# Side-chain swaps in a minibinder against translation initiation factor IF-3

The target is translation initiation factor IF-3 from an unclassified Candidatus Dependentiae bacterium, possibly a single domain of it: MIGRQKKDVPLSNEKIKFDKVQLITENGENRGVISRRDALTAAQEARLDLVIISEQGAEGVPVAKLVDLGKLQYERKKQTTEAKKKQHVVQVKELKFRPKIAEHDLLTKANQAVRFLLEGKHVKVTLVFRGREAAMREEQGGLLFERFLKALSAADFGGKTVAVESESKADSLWSRIYLLKK

The starting design is a 65-residue minibinder with three helices: GEIDEEEASKFLKEAEKALDKMEAVGPDSDKFNYYYFEAFIFLYELSVNDDIEYLLDRLAKILTQ

Computed backbone of the complex, before any changes:
Amino acid sequence: MIGRQKKDVPLSNEKIKFDKVQLITENGENRGVISRRDALTAAQEARLDLVIISEQGAEGVPVAKLVDLGKLQYERKKQTTEAKKKQHVVQVKELKFRPKIAEHDLLTKANQAVRFLLEGKHVKVTLVFRGREAAMREEQGGLLFERFLKALSAADFGGKTVAVESESKADSLWSRIYLLKK
Amino acid sequence: GEIDEEEASKFLKEAEKALDKMEAVGPDSDKFNYYYFEAFIFLYELSVNDDIEYLLDRLAKILTQ
């Protein structure tokens, strides 16, 4: 089976396979539940795209809206470009661990992190605590981060050193972002 | 393209703010479509990441009320 994209592009136009949708026009008018065919025809006549907003909708009928995806993508790019002018555009790779990760698996993930750091990427390490594990977060998380940093530090980064860019703690998650510094 | 977790968290907060404003002003306000546009832009940016269905469902409920 050919894998479709995991997400994440909104279902639009001919990719929509629902028999009926609740149609919202470009101006926000709710035209009620209509057939897929009539919704696609409405989009074509308006020279817009038909986009699924929610597959579940109120009453179990998917909700679709007429939008100009090209305009949306242009405005999105403009907004995100302006926000990113103040930030480095750096790829961040995330590695997730459970507190009871075996040493071999920890070293495998550390080696992956080394490769990402050498490629100029940042590495986000996220410890995930479930159920009773959350009560031991401070002790077990600290030890795991120490083990991980020790494994990273065994690598040769050509005079650069591993540093923590940021840290985030929540009840069930503890994350650090690592990078290389001179 | 893909966005990192920090950007995703920011866009989630902005999307939630826009949804709050949509509900506050109501569909008869001239600003309703502005807040819809903001909400959808941030949600569409997030569509390449996981876990936004509850916000899309909330937006759909606001639009169909």

The site spans a group of target strands, bearing Gln22, Ile53, Ser54, Val63 and Lys65, and a helical stretch bearing Leu72, Glu75, Arg76, Gln79, Thr80 and Lys84. The binder's helix 3 lies against the strands, its helix 1 meets the target's helix, and its helix 2 reaches both surfaces and the loop around target Pro10.

Nothing here was tested in an assay, and all structures and effects on binding are model predictions. Each mutant is built on the running best, initially the starting design, and compared with it.

## Helix 3 and the target's strands

With arginine in place of Leu56, the binder is predicted to match the running best in affinity. The leucine only grazes target Ile53 and Ser54, so there may be little to lose. The mutant has no reliable pose from which to read new contacts, and the swap is not kept.

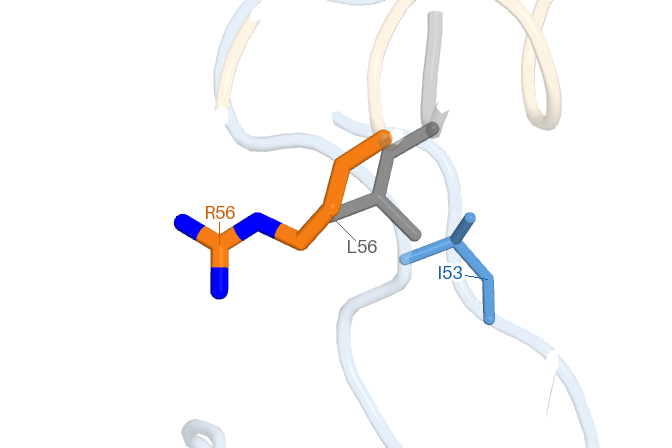
Arginine in place of binder Leu56 near target Ile53, with the old side chain in gray, the new one in orange and the target in blue. Only one of the repeated predictions is pictured each time, with dashes for its possible hydrogen bonds; the text follows the consensus of the predictions, so the two can differ.

The predicted effect of valine in place of Thr64 is neutral. Valine has nearly the shape of threonine and still rests on target Gln22 and Val63, while its backbone gains a hydrogen bond to target Asn30. The pose shifts, bringing binder Phe11 onto target Lys84 and binder Phe42 onto target Thr80, but taking binder Tyr44 off target Arg76. The threonine hydroxyl appears dispensable, though Thr64 stays.

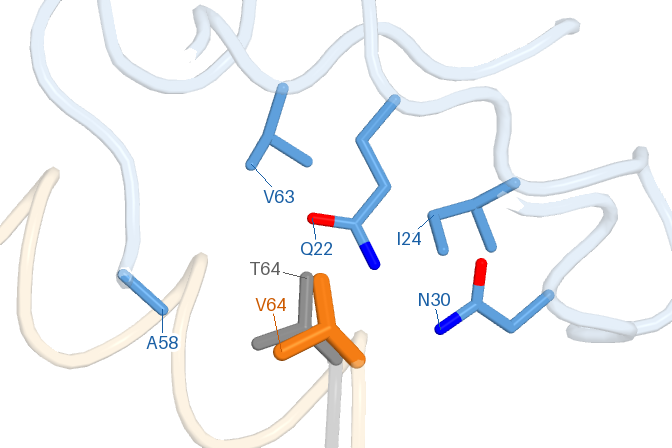
Valine in place of binder Thr64 near target Gln22, Asn30 and Val63, with the old binder laid onto the new pose.

Judged against the running best, glutamine in place of Thr64 confers diminished predicted binding. Its placement is too uncertain to assign contacts. A long, flexible amide may fit against target Gln22 and Val63 less well than a compact, branched side chain.

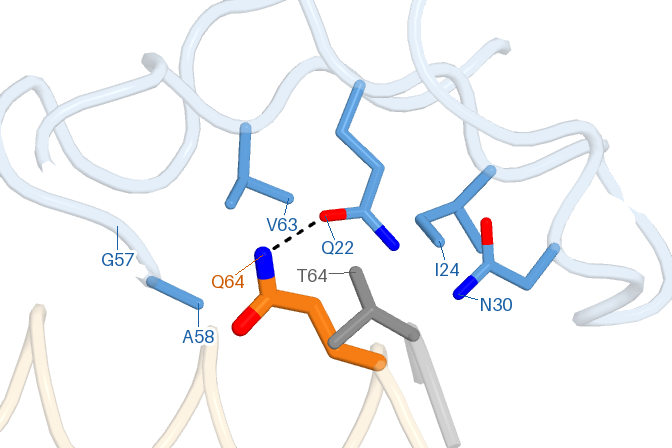
Glutamine in place of binder Thr64 near target Gln22, Ile24, Asn30 and Val63.

With asparagine in place of Thr64, the binder is also expected to lose affinity, again without a dependable pose. Shortening the amide does not help, which suggests that the position prefers the beta-branched shape and methyl group shared by threonine and valine. Neither amide is kept.

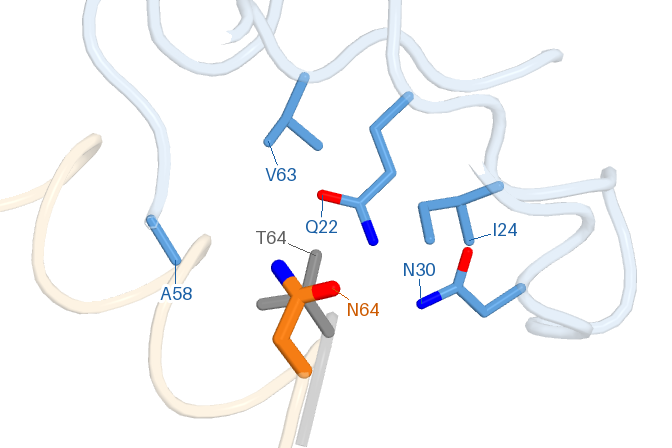
Asparagine in place of binder Thr64, laid onto the earlier design's pose near target Gln22, Asn30 and Val63.

## Helix 2, from the target's loop to its strands

The computed effect of glycine in place of Ser47 is neutral. The serine lies against target Asp8, a contact that glycine has no side chain to reproduce. That contact may matter little, but the mutant's pose is uncertain. Ser47 is retained.

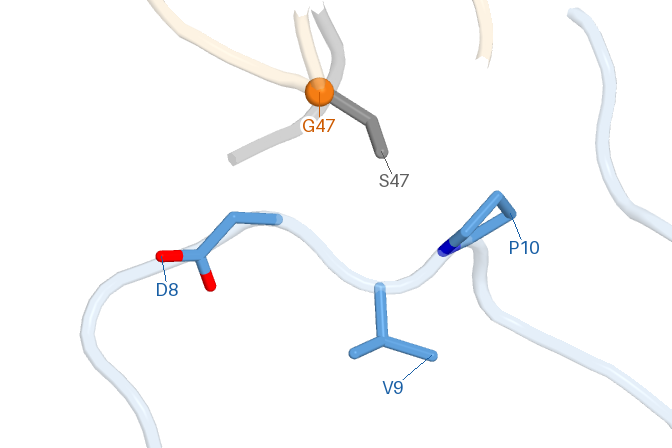
Glycine in place of binder Ser47, laid onto the earlier design's pose near target Asp8, Val9 and Pro10.

Phenylalanine in place of Tyr36 confers greatly improved predicted binding. The tyrosine packs against target Lys65, whereas the phenylalanine also reaches target Ile53 and Val67. These aliphatic side chains and the hydrocarbon stem of the lysine form a nonpolar patch, and the ring probably settles into it more readily without a hydroxyl that needs water or a hydrogen-bond partner. Although binder Ile41 loses contact with target Gln79, this mutant becomes the running best.

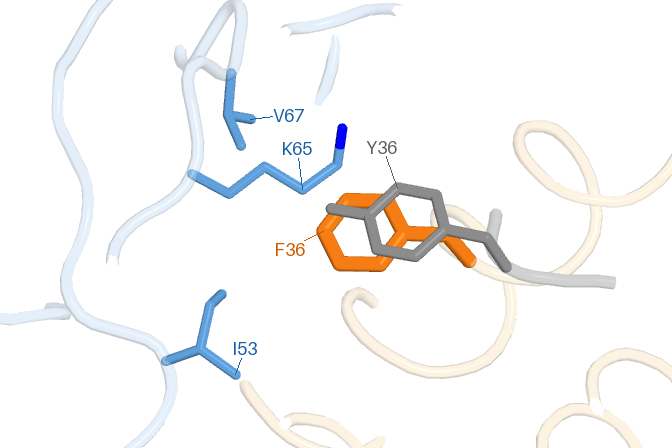
Phenylalanine in place of binder Tyr36, with target Ile53, Lys65 and Val67.

## Acidic positions in the binder's first loop and helix 3

With aspartate in place of Glu2, the binder is predicted to show parity in affinity with the running best. Neither residue makes a lasting contact with the target from this loop, and the charge is unchanged. The swap is not adopted.

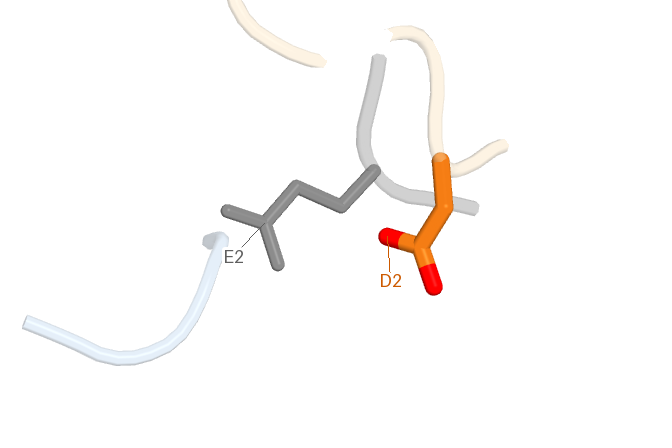
Aspartate in place of binder Glu2, with the old binder laid onto the new pose and no target residue close enough to draw.

The modelled effect of aspartate in place of Glu53 is likewise neutral. This helix 3 position holds no steady contact with either acid, so shortening the side chain plausibly leaves the interface undisturbed. Glu53 stays.

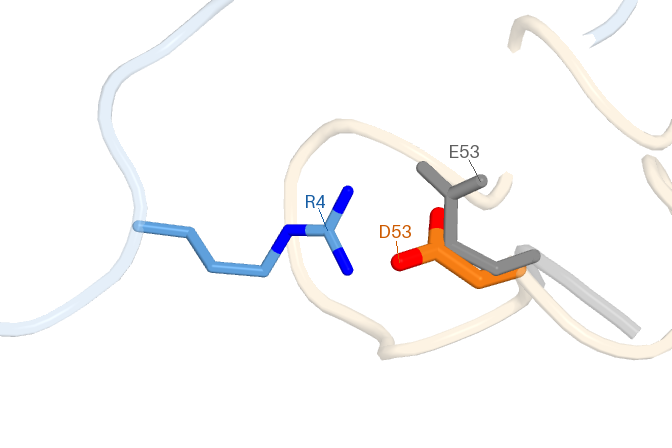
Aspartate in place of binder Glu53, with target Arg4.

## The helix 2 contact with Arg76 and its surroundings

Judged against the running best, valine in place of Tyr44 confers improved predicted binding. In the running best, the tyrosine lies against target Val9, Pro10 and Arg76; valine keeps Pro10 and Arg76 and gives up Val9. The contacts alone do not explain the gain, though a small nonpolar group may fit between the target's loop and helix more easily than a bulky phenol. The mutant, carrying Phe36 and Val44, is the new running best.

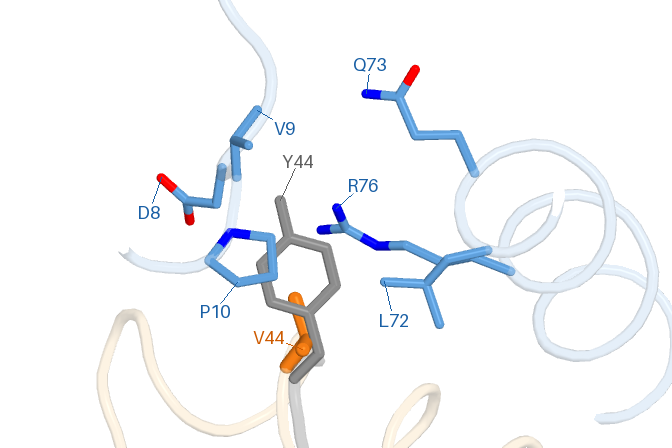
Valine in place of binder Tyr44, with target Val9, Pro10, Leu72 and Arg76.

The next mutant combines threonine in place of Asp4, valine in place of Ser9, isoleucine in place of Glu45 and methionine in place of Leu56. Its predicted affinity is on a par with the running best. Binder Ile45 gives up the glutamate's salt bridge to target Arg76 and its contact with Thr80, and packs against Arg76 and Gln79. Binder Met56 settles on target Ile53, binder Thr4 brushes target Gln87, and binder Val9 has no steady partner.

Elsewhere, binder Glu7 moves from target Lys84 to Ala83, and binder Asn33 gains a hydrogen bond to target Lys65. Binder Phe11 and Ile41 lose target Thr80 and Arg76, respectively, and binder Lys10 comes near the like charge of target Lys86. Gains and losses may cancel, but the swaps cannot be weighed separately, and the set is not kept.

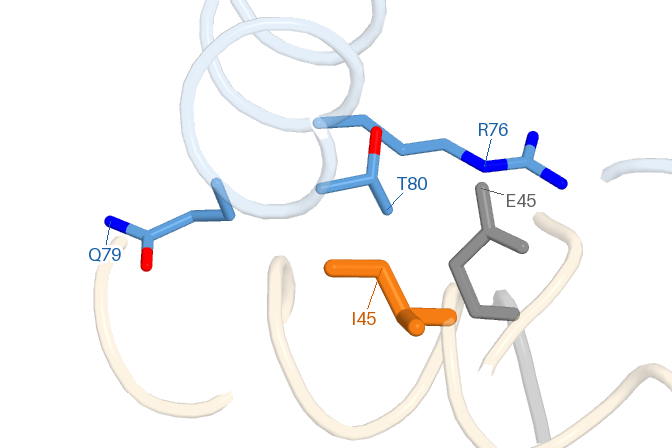
Isoleucine in place of binder Glu45, with target Arg76, Gln79 and Thr80.

## Positions around target Ile53

The predicted effect of arginine in place of Leu56, now in the design carrying Phe36 and Val44, is neutral. Like the leucine, the arginine only skims target Ile53 and Ser54. This suggests a position at the rim, where a charge can remain in water. Leu56 stays.

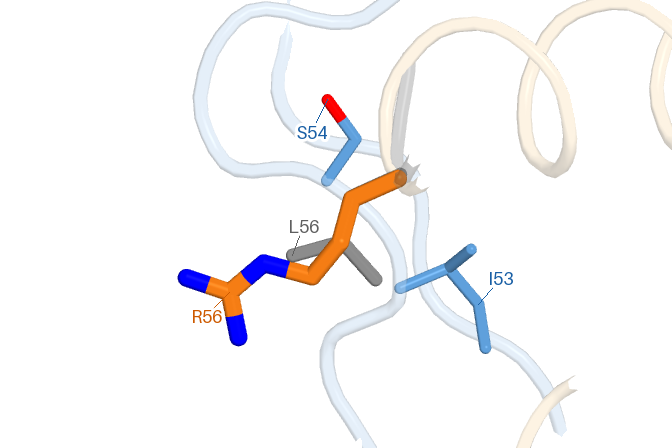
Arginine in place of binder Leu56, with target Ile53 and Ser54.

Glutamate in place of Phe36 confers sharply diminished predicted binding. It forms a salt bridge with target Lys65 and still packs against it, but no longer covers Ile53 or Val67. The pose shifts: binder Phe40 leaves target Pro10 and Val51 for Lys65 and Val67, and binder Phe11 leaves target Ala83 for Arg76. An ion pair apparently cannot make up for the lost nonpolar packing, consistent with the advantage of phenylalanine over tyrosine. Phe36 is retained.

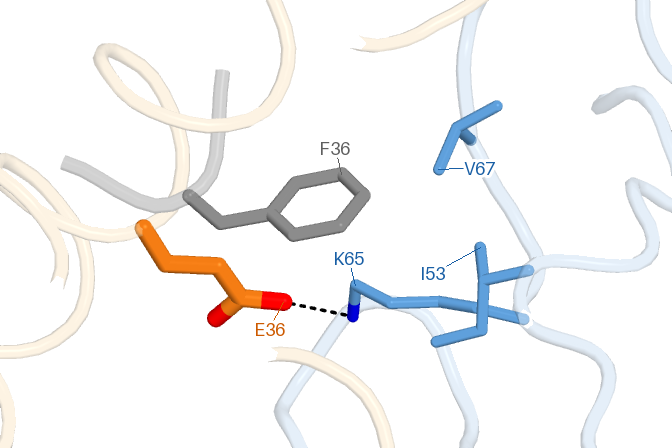
Glutamate in place of binder Phe36, with target Ile53, Lys65 and Val67.

## Aliphatic contacts on helices 2 and 3

With valine in place of Ile41, the binder is expected to bind about as well as the running best. The shorter side chain keeps target Glu75 and Arg76 and trades Leu72 for Gln79, while binder Asn33 gains a hydrogen bond to target Lys65. Either branched residue seems to suit this stretch of target helix, and the running best is unchanged.

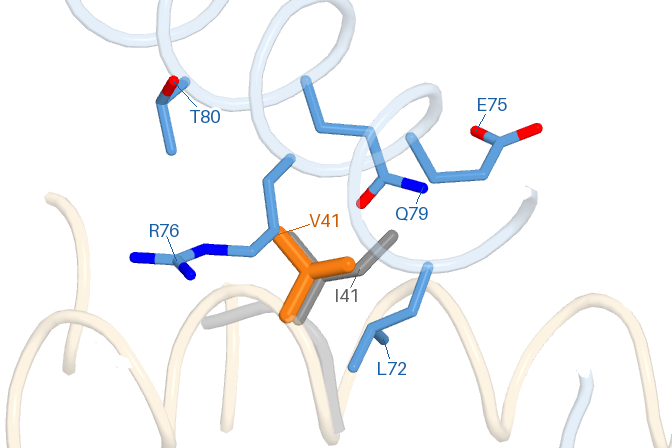
Valine in place of binder Ile41, with target Leu72, Glu75, Arg76 and Gln79.

The computed effect of methionine in place of Leu56, this time alone, is neutral. Methionine packs against target Ile53, which leucine only grazes. However, binder Glu7 loses target Lys84, and binder Phe11 loses target Thr80 and Ala83, perhaps offsetting the closer fit. The swap is not kept.

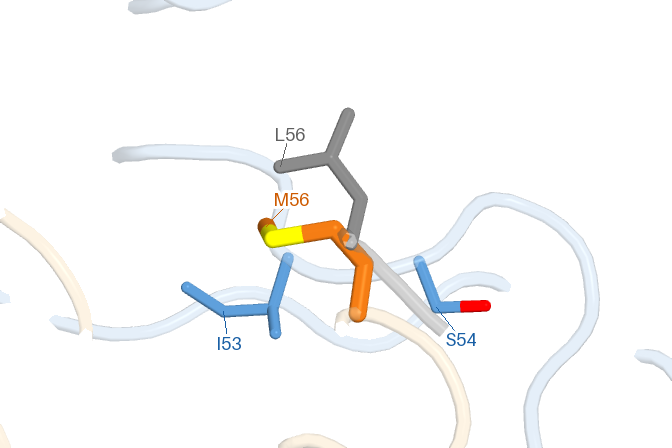
Methionine in place of binder Leu56, with target Ile53 and Ser54.

Judged against the running best, glycine in place of Ala60 confers essentially no change in predicted binding. The alanine methyl rests on target Val63. Without it the pose shifts, and glycine makes only glancing contact with target Ile53, Ser54 and Val63. The methyl seems to contribute little, though Ala60 stays.

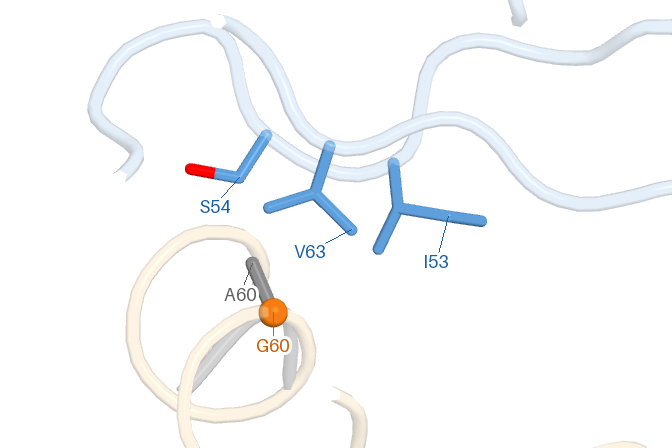
Glycine in place of binder Ala60 near target Ile53, Ser54 and Val63, with the old binder laid onto the new pose.

## The target's helix and the strand edge

One mutant carries methionine in place of Phe11, aspartate in place of Glu45, lysine in place of Glu53 and phenylalanine in place of Leu59. It is predicted to show a large loss in affinity. Binder Met11 holds none of the ring's contacts with target Thr80, Ala83 and Lys84. Binder Asp45 keeps the salt bridge to target Arg76 but no longer packs against Arg76 or Thr80. Binder Phe59 rests on target Ile53 as the leucine did, and binder Lys53 just reaches target Gln56.

The pose also shifts, separating binder Glu7 from target Lys84 and binder Phe42 from target Thr80. Reduced packing along the target's helix is a plausible cause of the loss, but no single swap can be blamed. None is carried forward.

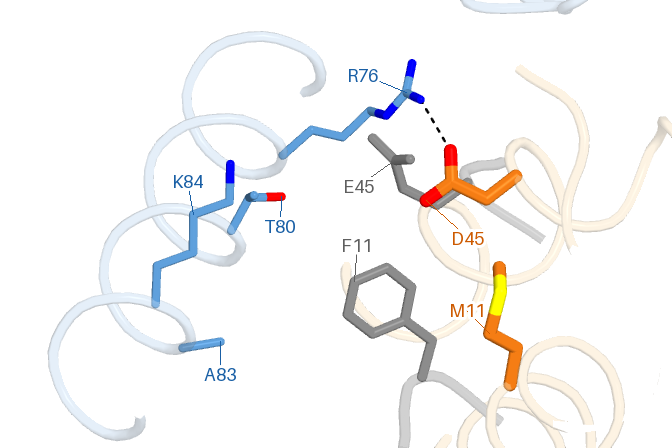
Aspartate in place of binder Glu45 and methionine in place of binder Phe11, with target Arg76, Thr80, Ala83 and Lys84.

Another mutant carries aspartate in place of Glu2, valine in place of Ile41, isoleucine in place of Glu45 and asparagine in place of Asp57. The predicted effect on binding is positive, and it becomes the running best. Binder Ile45 forgoes the salt bridge and packs across target Arg76, Gln79 and Thr80, while binder Val41 keeps target Leu72 and Glu75 but releases Arg76. Binder Asn57 preserves the hydrogen bond to target Ser54 without a charge, and binder Asp2 brushes target Lys84 and Gln87.

Nearby, binder Asp4 gains target Gln87, binder Glu7 moves from target Lys84 to Ala83, binder Phe11 trades target Thr80 for Gln79, and binder Phe42 also leaves Thr80. Broader nonpolar cover of the target's helix may help, but the gain belongs to the set. Asp2 and Val41 are each neutral alone, Ile45 also occurs in a neutral combination, and Asn57 is never tested separately.

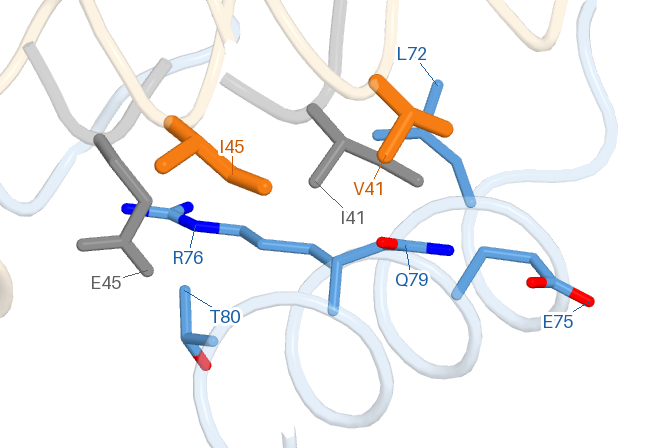
Valine in place of binder Ile41 and isoleucine in place of binder Glu45, with target Leu72, Glu75, Arg76, Gln79 and Thr80.

## The complete interface

The best design overall carries Asp2, Phe36, Val41, Val44, Ile45 and Asn57: GDIDEEEASKFLKEAEKALDKMEAVGPDSDKFNYYFFEAFVFLVILSVNDDIEYLLNRLAKILTQ

It is predicted to bind far better than the starting design, and its interface is modelled with confidence.

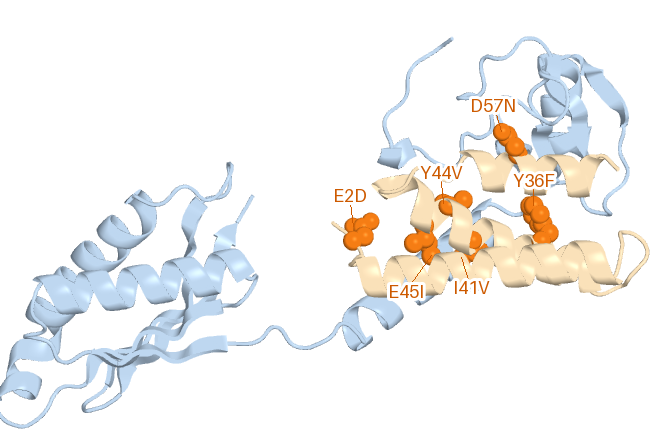
The whole final complex, with the target in pale blue, the binder in pale orange and the side chains that differ from the start as orange spheres.

The predictions favor a largely nonpolar helix 2 spanning the target's strands and helix. The clearest preference is for phenylalanine at binder position 36, over target Ile53, Lys65 and Val67. Beside it, binder Phe40 covers target Pro10, Val51, Ile53 and Leu72, although it is never varied. At binder position 44, valine is preferred to tyrosine against target Pro10 and Arg76. Position 41 accepts valine or isoleucine, and isoleucine at 45 can replace the salt bridge to target Arg76, at least alongside other swaps.

On helix 3, the predictions favor threonine or valine at position 64, against target Gln22 and Val63. Aspartate or asparagine at 57 supplies a hydrogen bond to target Ser54, and leucines at 59 and 63 add packing on target Ile53. Binder positions 2, 47, 53, 56 and 60 tolerate the single swaps tried, with no predicted benefit.

The predictions argue against a hydroxyl and especially an acid at binder position 36, and against asparagine or glutamine at 64. More tentatively, they discourage stripping the packing that binder positions 11 and 45 provide along the target's helix. Despite this site's lysines and arginine, the modelled designs appear to gain more from well-fitted nonpolar side chains than from salt bridges.